Mutating a Nanobody against an MqsA Family Antitoxin

The surface covered by the binder combined exposed strands, a helical face and the loop at the target's N-terminus. It belonged to a type II toxin-antitoxin system MqsA family antitoxin from Candidatus Accumulibacter, and the binder was a 123-residue nanobody. All structures and effects on binding described here were inferred by computation, and none was observed experimentally.

Target sequence: MKCPICRHGETRPGAVTVPLECGGMTIVFREVPALVCENCGEAFHDEAVTASLLKQAEQAAAAGVEIDVRRFAVAA

Starting nanobody: QVQLQESGGGLVQAGSSLRLACAATGSSFIIDFMGWYRQAPGKQRGMVAIIERNGDADYADSVKGRFTISRDNAKNTVYLQMNSLKPEDTATYYCHAIRRSYLLGPPLYPHYWGQGTQVTVSS

Modelled complex:
């Protein structure tokens, strides 16, 4: 897929580290699946991945987490 | 959940025109990037045209001057006007959408594909 952000690179399957912030909490997910632009590095996630990130971050915030680092896994 | 639904494909003679449409449903947010990709049998999926929220568009060289991409932000719908169709344009045309999400700090770019619509151009 041609990268729509930079309009110069092709995207390839890969994994990225995603830092997220929610209500004063910081959570970092390692090894998140994405299509990654070989030119600019921009990452594009399937809806299931994005939904899992949102769900896990919401659960962590509700549990009172302030800072965490996790390896990404799709929530069961 | 965002869903993309393509329409407008078909079988036409060379030199004819078709207009494809793709509606994004299930989102109250404007889709930041929309576009059309195509895949012919035995080939990789390639970009045809992309368009940003503000209307800035980019085209593959093979379709410049013949195809025009446009969008209606109120309907989250992208269109591809295909004029002067050639047999080489025969492919499955896929709608693609990318949303920019700021809900979790730095932007995320969830992306979505449609099911595809067949365009066949006979000589």
């Amino acid at each position: 897929m041609k990268c729509p952000i930079c309009r110069h690179g092709e995207t390839r399957p890969g994994a990225v580290t995603v830092p997220l912030e929610c209500g004063g909490m910081t959570i970092v997910f390692r090894e998140v699946p994405a299509l990654v632009c070989e030119n600019c590095g921009e990452a594009f996630h399937d809806e299931a991945v994005t939904a899992s990130l949102l769900k896990q971050a919401e659960q962590a915030a509700a549990a009172g987490v302030e800072i965490d680092v996790r390896r990404f896994a799709v929530a069961a | 959940q965002v869903q993309l639904q393509e329409s407008g494909g078909g079988l036409v003679q060379a030199g004819s025109s078709l207009r494809l449409a793709c509606a994004a449903t299930g989102s109250s947010f404007i889709i930041d990037f929309m576009g059309w990709y195509r895949q012919a049998p035995g080939k990789q999926r390639g970009m045809v045209a992309i368009i940003e929220r503000n209307g800035d568009a980019d085209y593959a060289d093979s379709v410049k001057g013949r195809f025009t991409i446009s969008r209606d932000n109120a309907k989250n719908t992208v269109y591809l006007q295909m004029n002067s169709l050639k047999p080489e344009d025969t492919a499955t045309y896929y709608c693609h959408a990318i949303r920019r999400s700021y809900l979790l700090g730095p932007p995320l770019y969830p992306h979505y594909w449609g099911q595809g619509t067949q365009v066949t151009v006979s000589s």

Numbering runs sequentially along each chain, without an antibody scheme. Target residues are labelled as such, and all others belong to the nanobody. Each round modified the working design, the best obtained up to that point.

Round 1. Phe33Tyr, Ile50Met, His96Thr and Tyr109Trp altered residues that together touched target Met1, Pro4, Ile5, Arg7, Glu42, Phe44 and His45. The set was predicted to be deleterious. No reliable binding pose emerged, so the loss could not be traced to a particular contact.

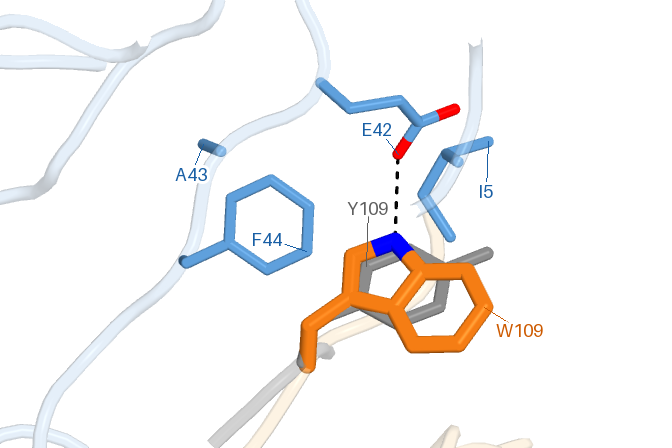
Tyr109Trp beside target Ile5, Glu42 and Phe44, with the old side chain gray, the new one orange and target residues blue. In every panel, a dashed line is a polar contact in that particular model; a bond that most other predictions lack is treated as absent in the text.

Round 2. Pro106Ile, Tyr109Gln, Pro110Gly and His111Asn all fell in CDR3. The prolines had grazed target Pro19 and rested on target Thr50, respectively, while both aromatic residues lay against target Phe44. The result was computed to be unfavorable, again without a dependable pose. Removing four rings may have cost both packing and loop rigidity.

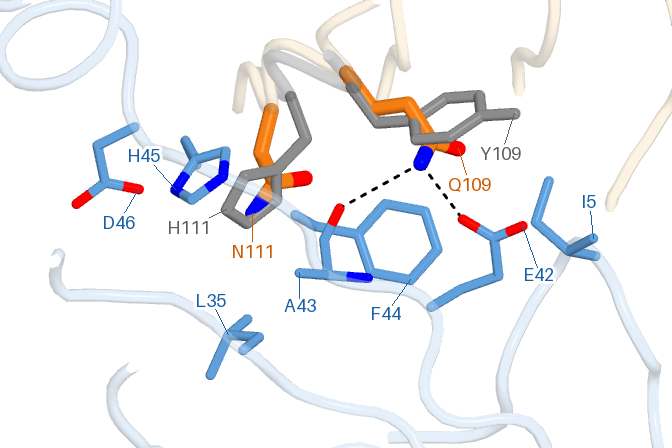
His111Asn and Tyr109Gln near target Ile5, Leu35, Phe44 and His45.

Round 3. Asp58Leu removed a CDR2 salt bridge to target Lys2, and Leu104Tyr changed a CDR3 residue whose backbone hydrogen-bonded to target Glu21. The modelled interface improved, and both mutations were kept. Leu58 lay against target Lys2 and Arg7. Tyr104 retained the backbone bond and spread across a patch including target Leu20, Cys22, Met25, Leu54 and Ala57. Added nonpolar contact at either site could explain the gain.

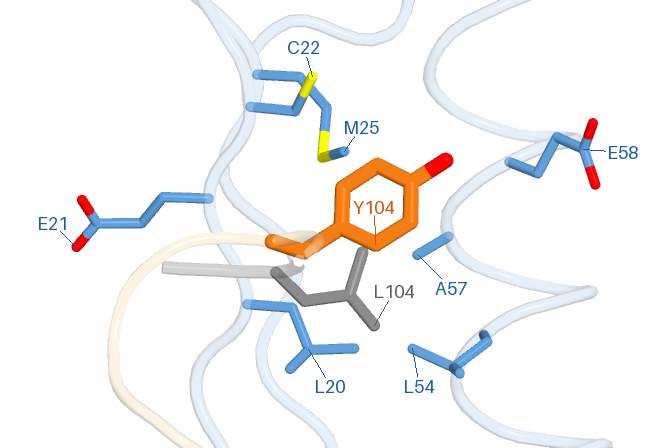
Leu104Tyr among target Leu20, Glu21, Cys22, Met25, Leu54 and Ala57.

Round 4. Pro110Val replaced the proline resting on target Thr50. This single mutation was predicted to be beneficial and joined the working design. Valine touched target Glu47 as well as Thr50, and Arg99 gained a salt bridge to that glutamate. The branched side chain probably fitted the start of the helix better.

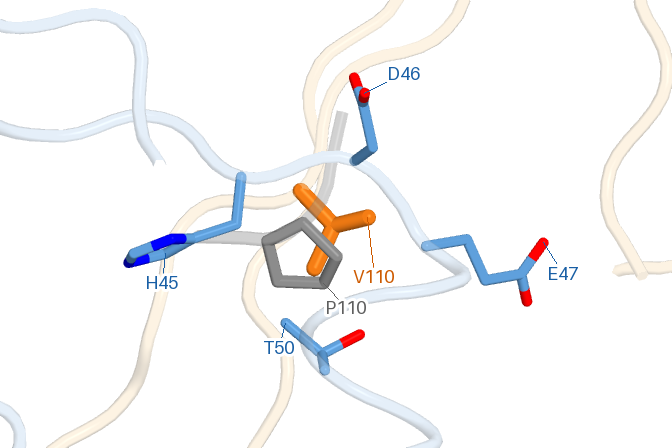
Pro110Val beside target Glu47 and Thr50.

Round 5. Leu103Ile and Pro106Ser changed CDR3 residues that had touched target Leu54 and, faintly, Pro19. The pair was computed to be favorable and was carried forward. Ile103 reached target Leu20, Thr50 and Leu54, while Ser106 hydrogen-bonded to the backbone of target Pro19. These additions apparently outweighed the loss of the Arg99 salt bridge and of the Tyr104 backbone bond to target Glu21.

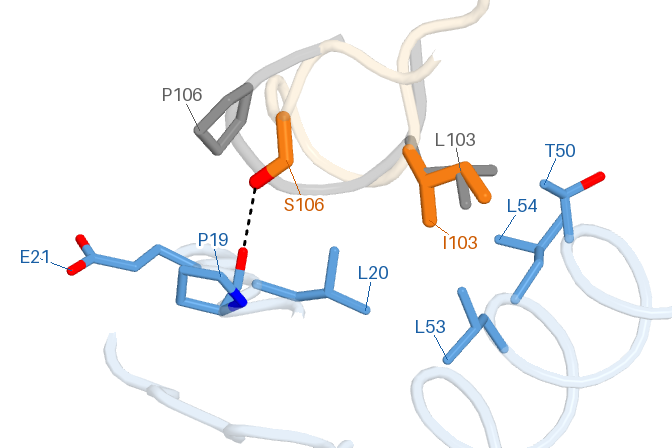
Leu103Ile and Pro106Ser near target Pro19, Leu20, Thr50 and Leu54.

Round 6. Tyr104Glu and Tyr112Gly removed two CDR3 rings, the first lying on target Cys22, Ala57 and Glu58 and the second on target Glu47. The modelled interface deteriorated. Glu104 brought a negative charge close to target Glu58, and Gly112 made no lasting contact, so repulsion and lost packing were both plausible causes.

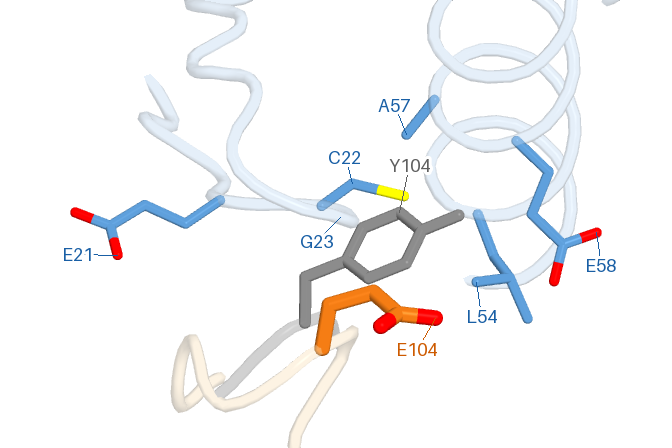
Tyr104Glu beside target Cys22, Ala57 and Glu58.

Round 7. Ile103Leu, Tyr104Leu, Tyr109Asn and Val110Ile changed side chains contacting the target's helix and, in the case of Tyr109, target Ile5, Glu42 and Phe44. The combination was predicted to be neutral and was not adopted. Asn109 lost target Ile5 but hydrogen-bonded to target Glu42 and the Ala43 backbone, while Leu104 restored the bond to target Glu21. Gains and losses may have cancelled.

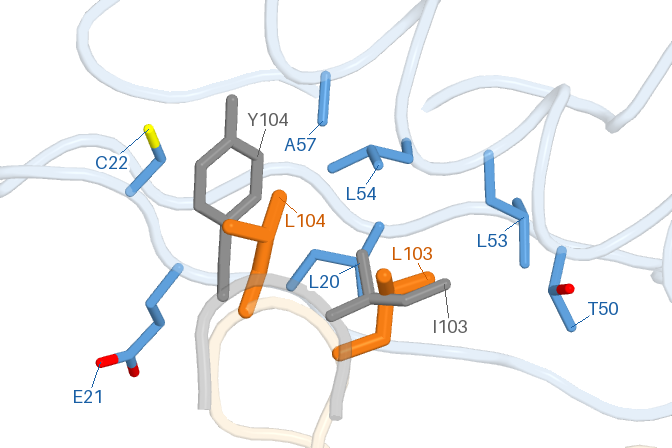
Tyr104Leu and Ile103Leu near target Leu20, Cys22, Thr50 and Leu54.

Round 8. Tyr104Leu and Tyr112Phe, at the sites on target Cys22 and Glu47, were combined with Ile31Met in CDR1 and Pro107Ile in CDR3, where neither original residue had a steady contact. The modelled interface improved, and all four entered the working design. Leu104 nestled against target Leu20, Cys22 and Leu54 and regained the backbone bond to target Glu21. Phe112 stayed on target Glu47, while Met31 and Ile107 remained uninvolved. The fit of Leu104 may have helped, but no mutation was tested alone.

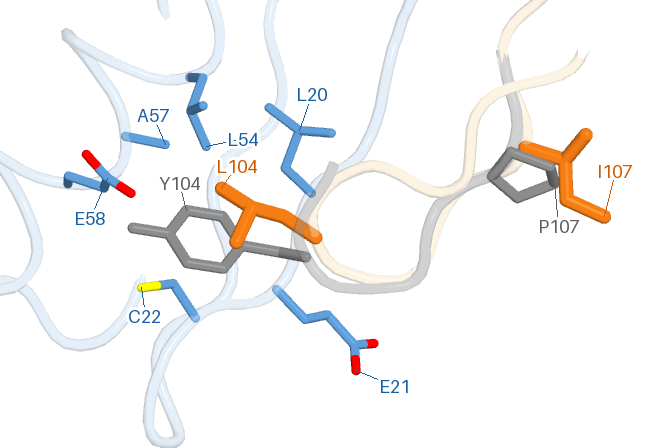
Tyr104Leu and Pro107Ile, with target Leu20, Glu21, Cys22 and Leu54.

Round 9. Ile98Arg and Arg99Asp altered adjacent CDR3 residues, one packed against target Pro4 and Phe44, the other just brushing target Glu47. The pair was predicted to be strongly deleterious, and no trustworthy pose was found. A charge on the nonpolar patch, or an acid near the glutamate, could have been responsible.

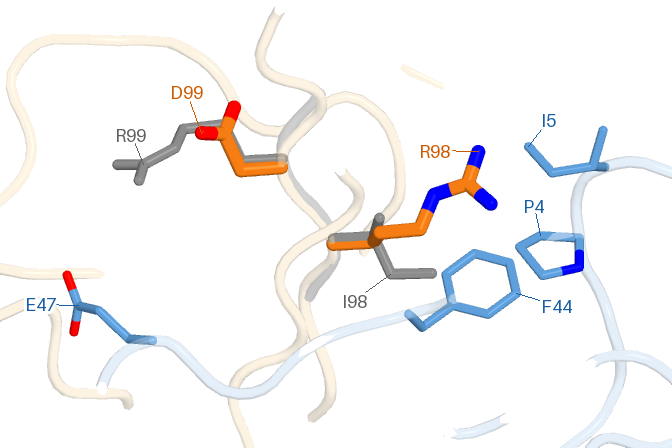
Ile98Arg and Arg99Asp laid onto the earlier design's pose, with target Pro4, Phe44 and Glu47.

Round 10. Phe33Val, Asp56Ile, Ile103Leu and Tyr109His were made together. Phe33 in CDR1 had covered target Pro4 and Ile5, Asp56 in CDR2 had paired with target Arg7, Ile103 had touched target Thr50, and Tyr109 had lain on target Ile5, Glu42 and Phe44. The modelled interface deteriorated sharply. His109 preserved those contacts and Leu103 found other nonpolar partners, but Val33 scarcely reached target Pro4 and Ile56 could not form a salt bridge. The latter two losses were the likelier causes.

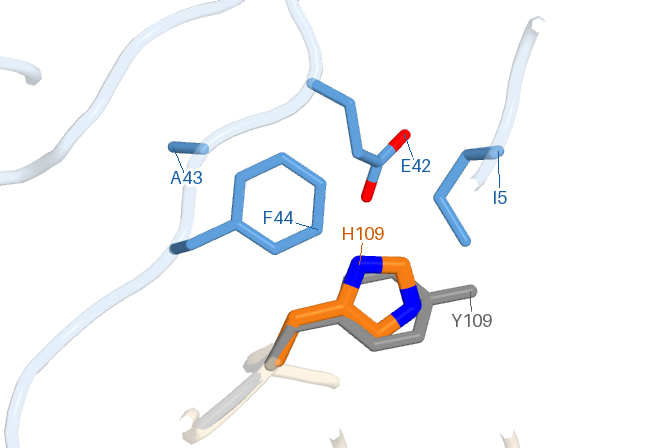
Tyr109His beside target Ile5, Glu42 and Phe44.

Round 11. Val110Ile and Phe112Tyr slightly enlarged two residues touching target Glu47. Their effect was predicted to be neutral, and the working design stood. Both kept the same partners, suggesting that the extra methyl and hydroxyl groups were accommodated but added little.

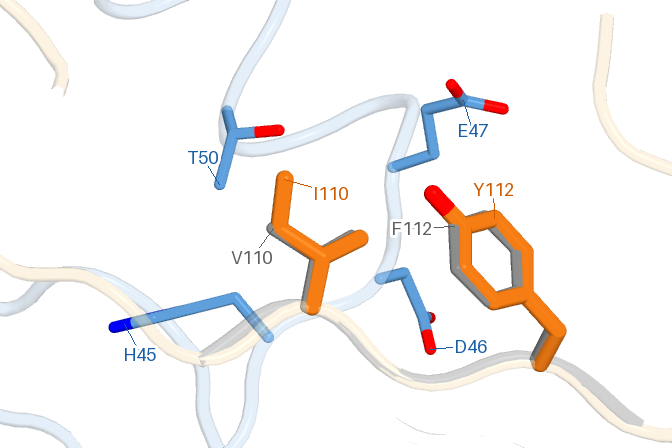
Val110Ile and Phe112Tyr near target Glu47 and Thr50.

Round 12. Leu58Gln changed a contact with target Arg7, and His111Ile replaced a residue that lay on target Leu35, Phe44 and His45 and hydrogen-bonded to target Asp46. The outcome was computed to be unfavorable. Ile111 could not make the Asp46 bond, and although Gln58 still met the arginine, Met47 and Ile50 lost their contacts with the target's N-terminal loop. Either change may have mattered.

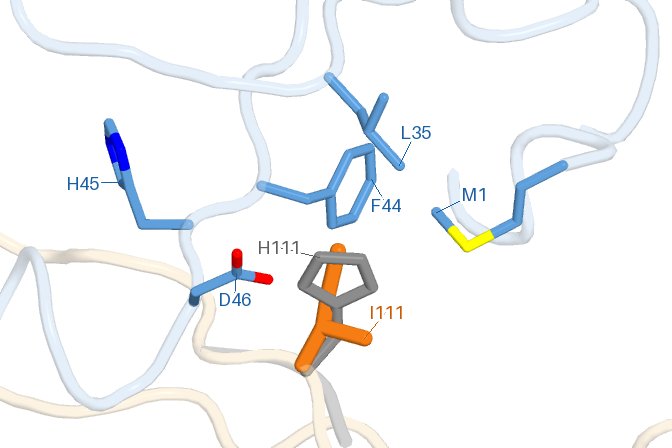
His111Ile beside target Leu35, Phe44, His45 and Asp46.

Round 13. Tyr109Thr, made alone, removed the ring lying on target Ile5, Glu42 and Phe44. It was predicted to be deleterious. Threonine hydrogen-bonded to target Glu42, and Arg100 gained a salt bridge there, but the contact with target Ile5 disappeared. These polar additions apparently did not repay the lost packing.

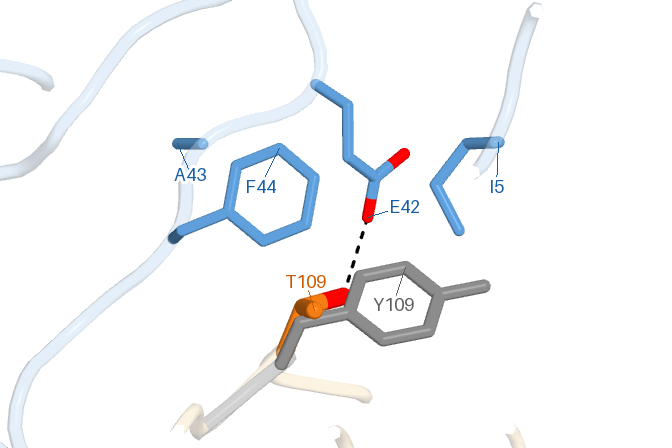
Tyr109Thr near target Ile5, Glu42 and Phe44.

Round 14. Arg99Ser and Phe112Leu changed two neighbors of target Glu47, the arginine making only glancing contact. The modelled interface deteriorated markedly. Neither replacement held on to the target, and Leu104 lost its backbone bond to target Glu21. Uncovering the glutamate and removing a nearby positive charge may both have contributed.

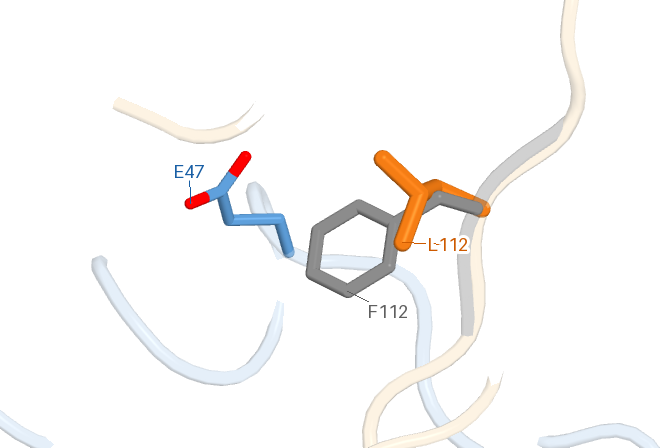
Phe112Leu beside target Glu47.

Round 15. Leu104Phe enlarged the residue on target Leu20, Cys22 and Leu54, while Tyr109Gly removed the side chain on target Ile5, Glu42 and Phe44. The pair was computed to be highly unfavorable. Phe104 spread as widely as tyrosine had in round 3, but Gly109 kept only its backbone bond to target His45. Given round 13, the missing ring at 109 was the more probable cause.

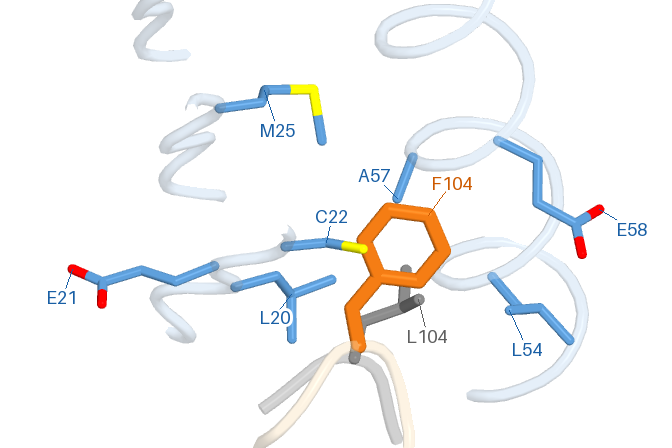
Leu104Phe among target Leu20, Cys22, Met25, Leu54 and Ala57.

Round 16. Ser106Val removed the hydroxyl at the backbone of target Pro19, and Val110Leu lengthened the side chain on target Glu47 and Thr50. This combination was predicted to be deleterious. Leu110 kept both partners, whereas Val106 only skimmed target Pro19 and Leu20, which pointed to the lost hydrogen bond as a likely cost.

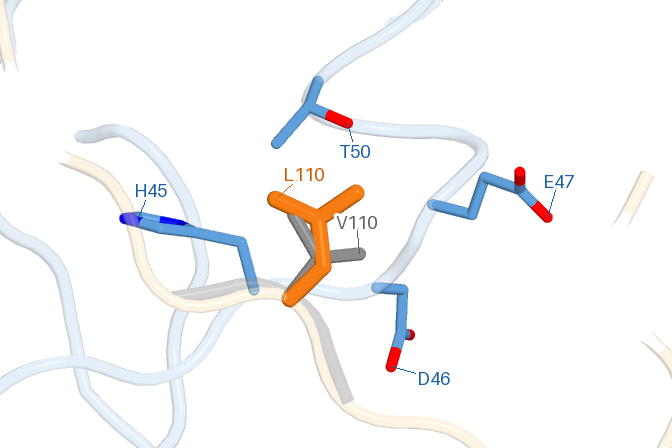
Val110Leu beside target Glu47 and Thr50.

Round 17. His96Tyr and Phe112Lys replaced the CDR3 residues against target Met1 and Glu47, respectively. The modelled interface deteriorated greatly. Tyr96 still touched the methionine, but Lys112 found no stable partner despite the nearby acid. As in rounds 6 and 14, losing the ring at 112 may have been costly, although a contribution from Tyr96 could not be excluded.

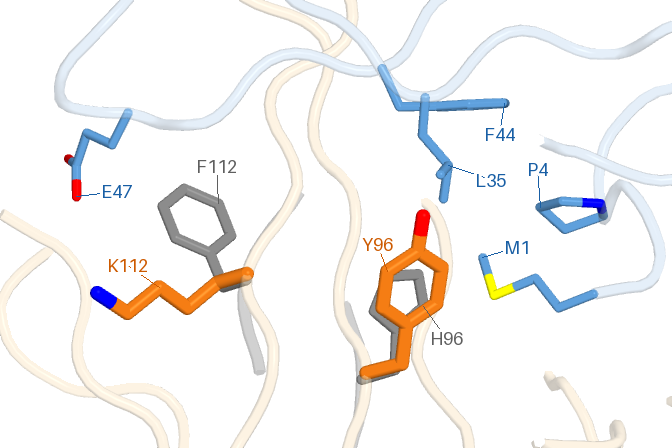
His96Tyr and Phe112Lys near target Met1, Phe44 and Glu47.

Round 18. Leu58Tyr and Phe112Tyr placed tyrosines at the sites touching target Arg7 and Glu47. The result was computed to be unfavorable. Both contacts persisted and Tyr112 added a hydrogen bond to the glutamate, while Ile50 lost touch with target Lys2. Since Tyr112 had been tolerated in round 11, suspicion fell on Tyr58, though the contacts gave no clear explanation.

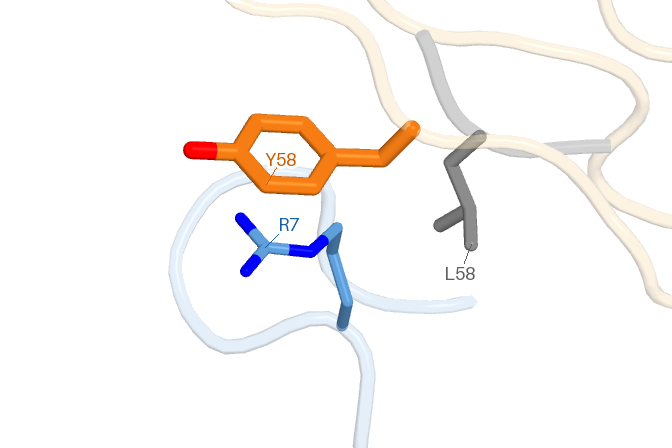
Leu58Tyr beside target Arg7.

The best design was therefore that of round 8, which carried Ile31Met, Asp58Leu, Leu103Ile, Pro106Ser, Pro107Ile, Pro110Val and Tyr112Phe, with position 104 returned to leucine. Its interface was modelled with confidence and was predicted to be far better than that of the starting design.

Final nanobody: QVQLQESGGGLVQAGSSLRLACAATGSSFIMDFMGWYRQAPGKQRGMVAIIERNGDALYADSVKGRFTISRDNAKNTVYLQMNSLKPEDTATYYCHAIRRSYILGSILYVHFWGQGTQVTVSS

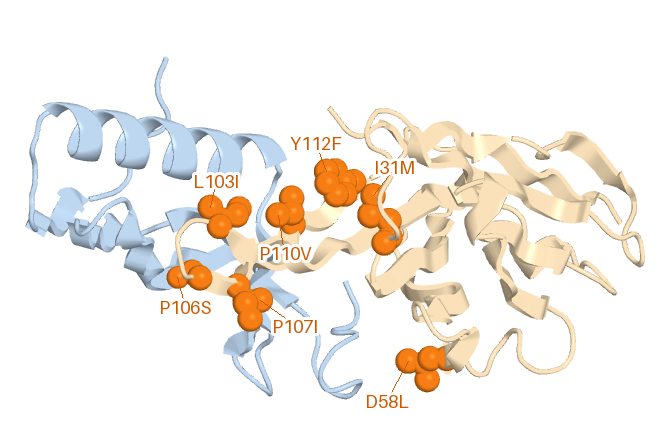
The final complex, with the target pale blue, the nanobody pale orange and side chains differing from the start as orange spheres.

Overall, the predictions favored a CDR3 that made backbone hydrogen bonds to target Glu21 and His45 and covered the surrounding surface with well-fitted side chains. The clearest preferences, from single mutations, were for valine over proline at 110 and tyrosine over threonine at 109. Combined mutations suggested leucine at 104 on the nonpolar patch, serine at 106 for the target's Pro19 backbone, histidine at 111 for target Asp46, and an aromatic ring at 112 against target Glu47. Along the target's N-terminal loop, they favored Phe33 and Ile98 on Pro4, with Asp56 and Leu58 at Arg7. The changes to avoid, on the same computed evidence, were charges at 98 or 104, an acid at 99, and the loss of the rings at 33, 109 or 112.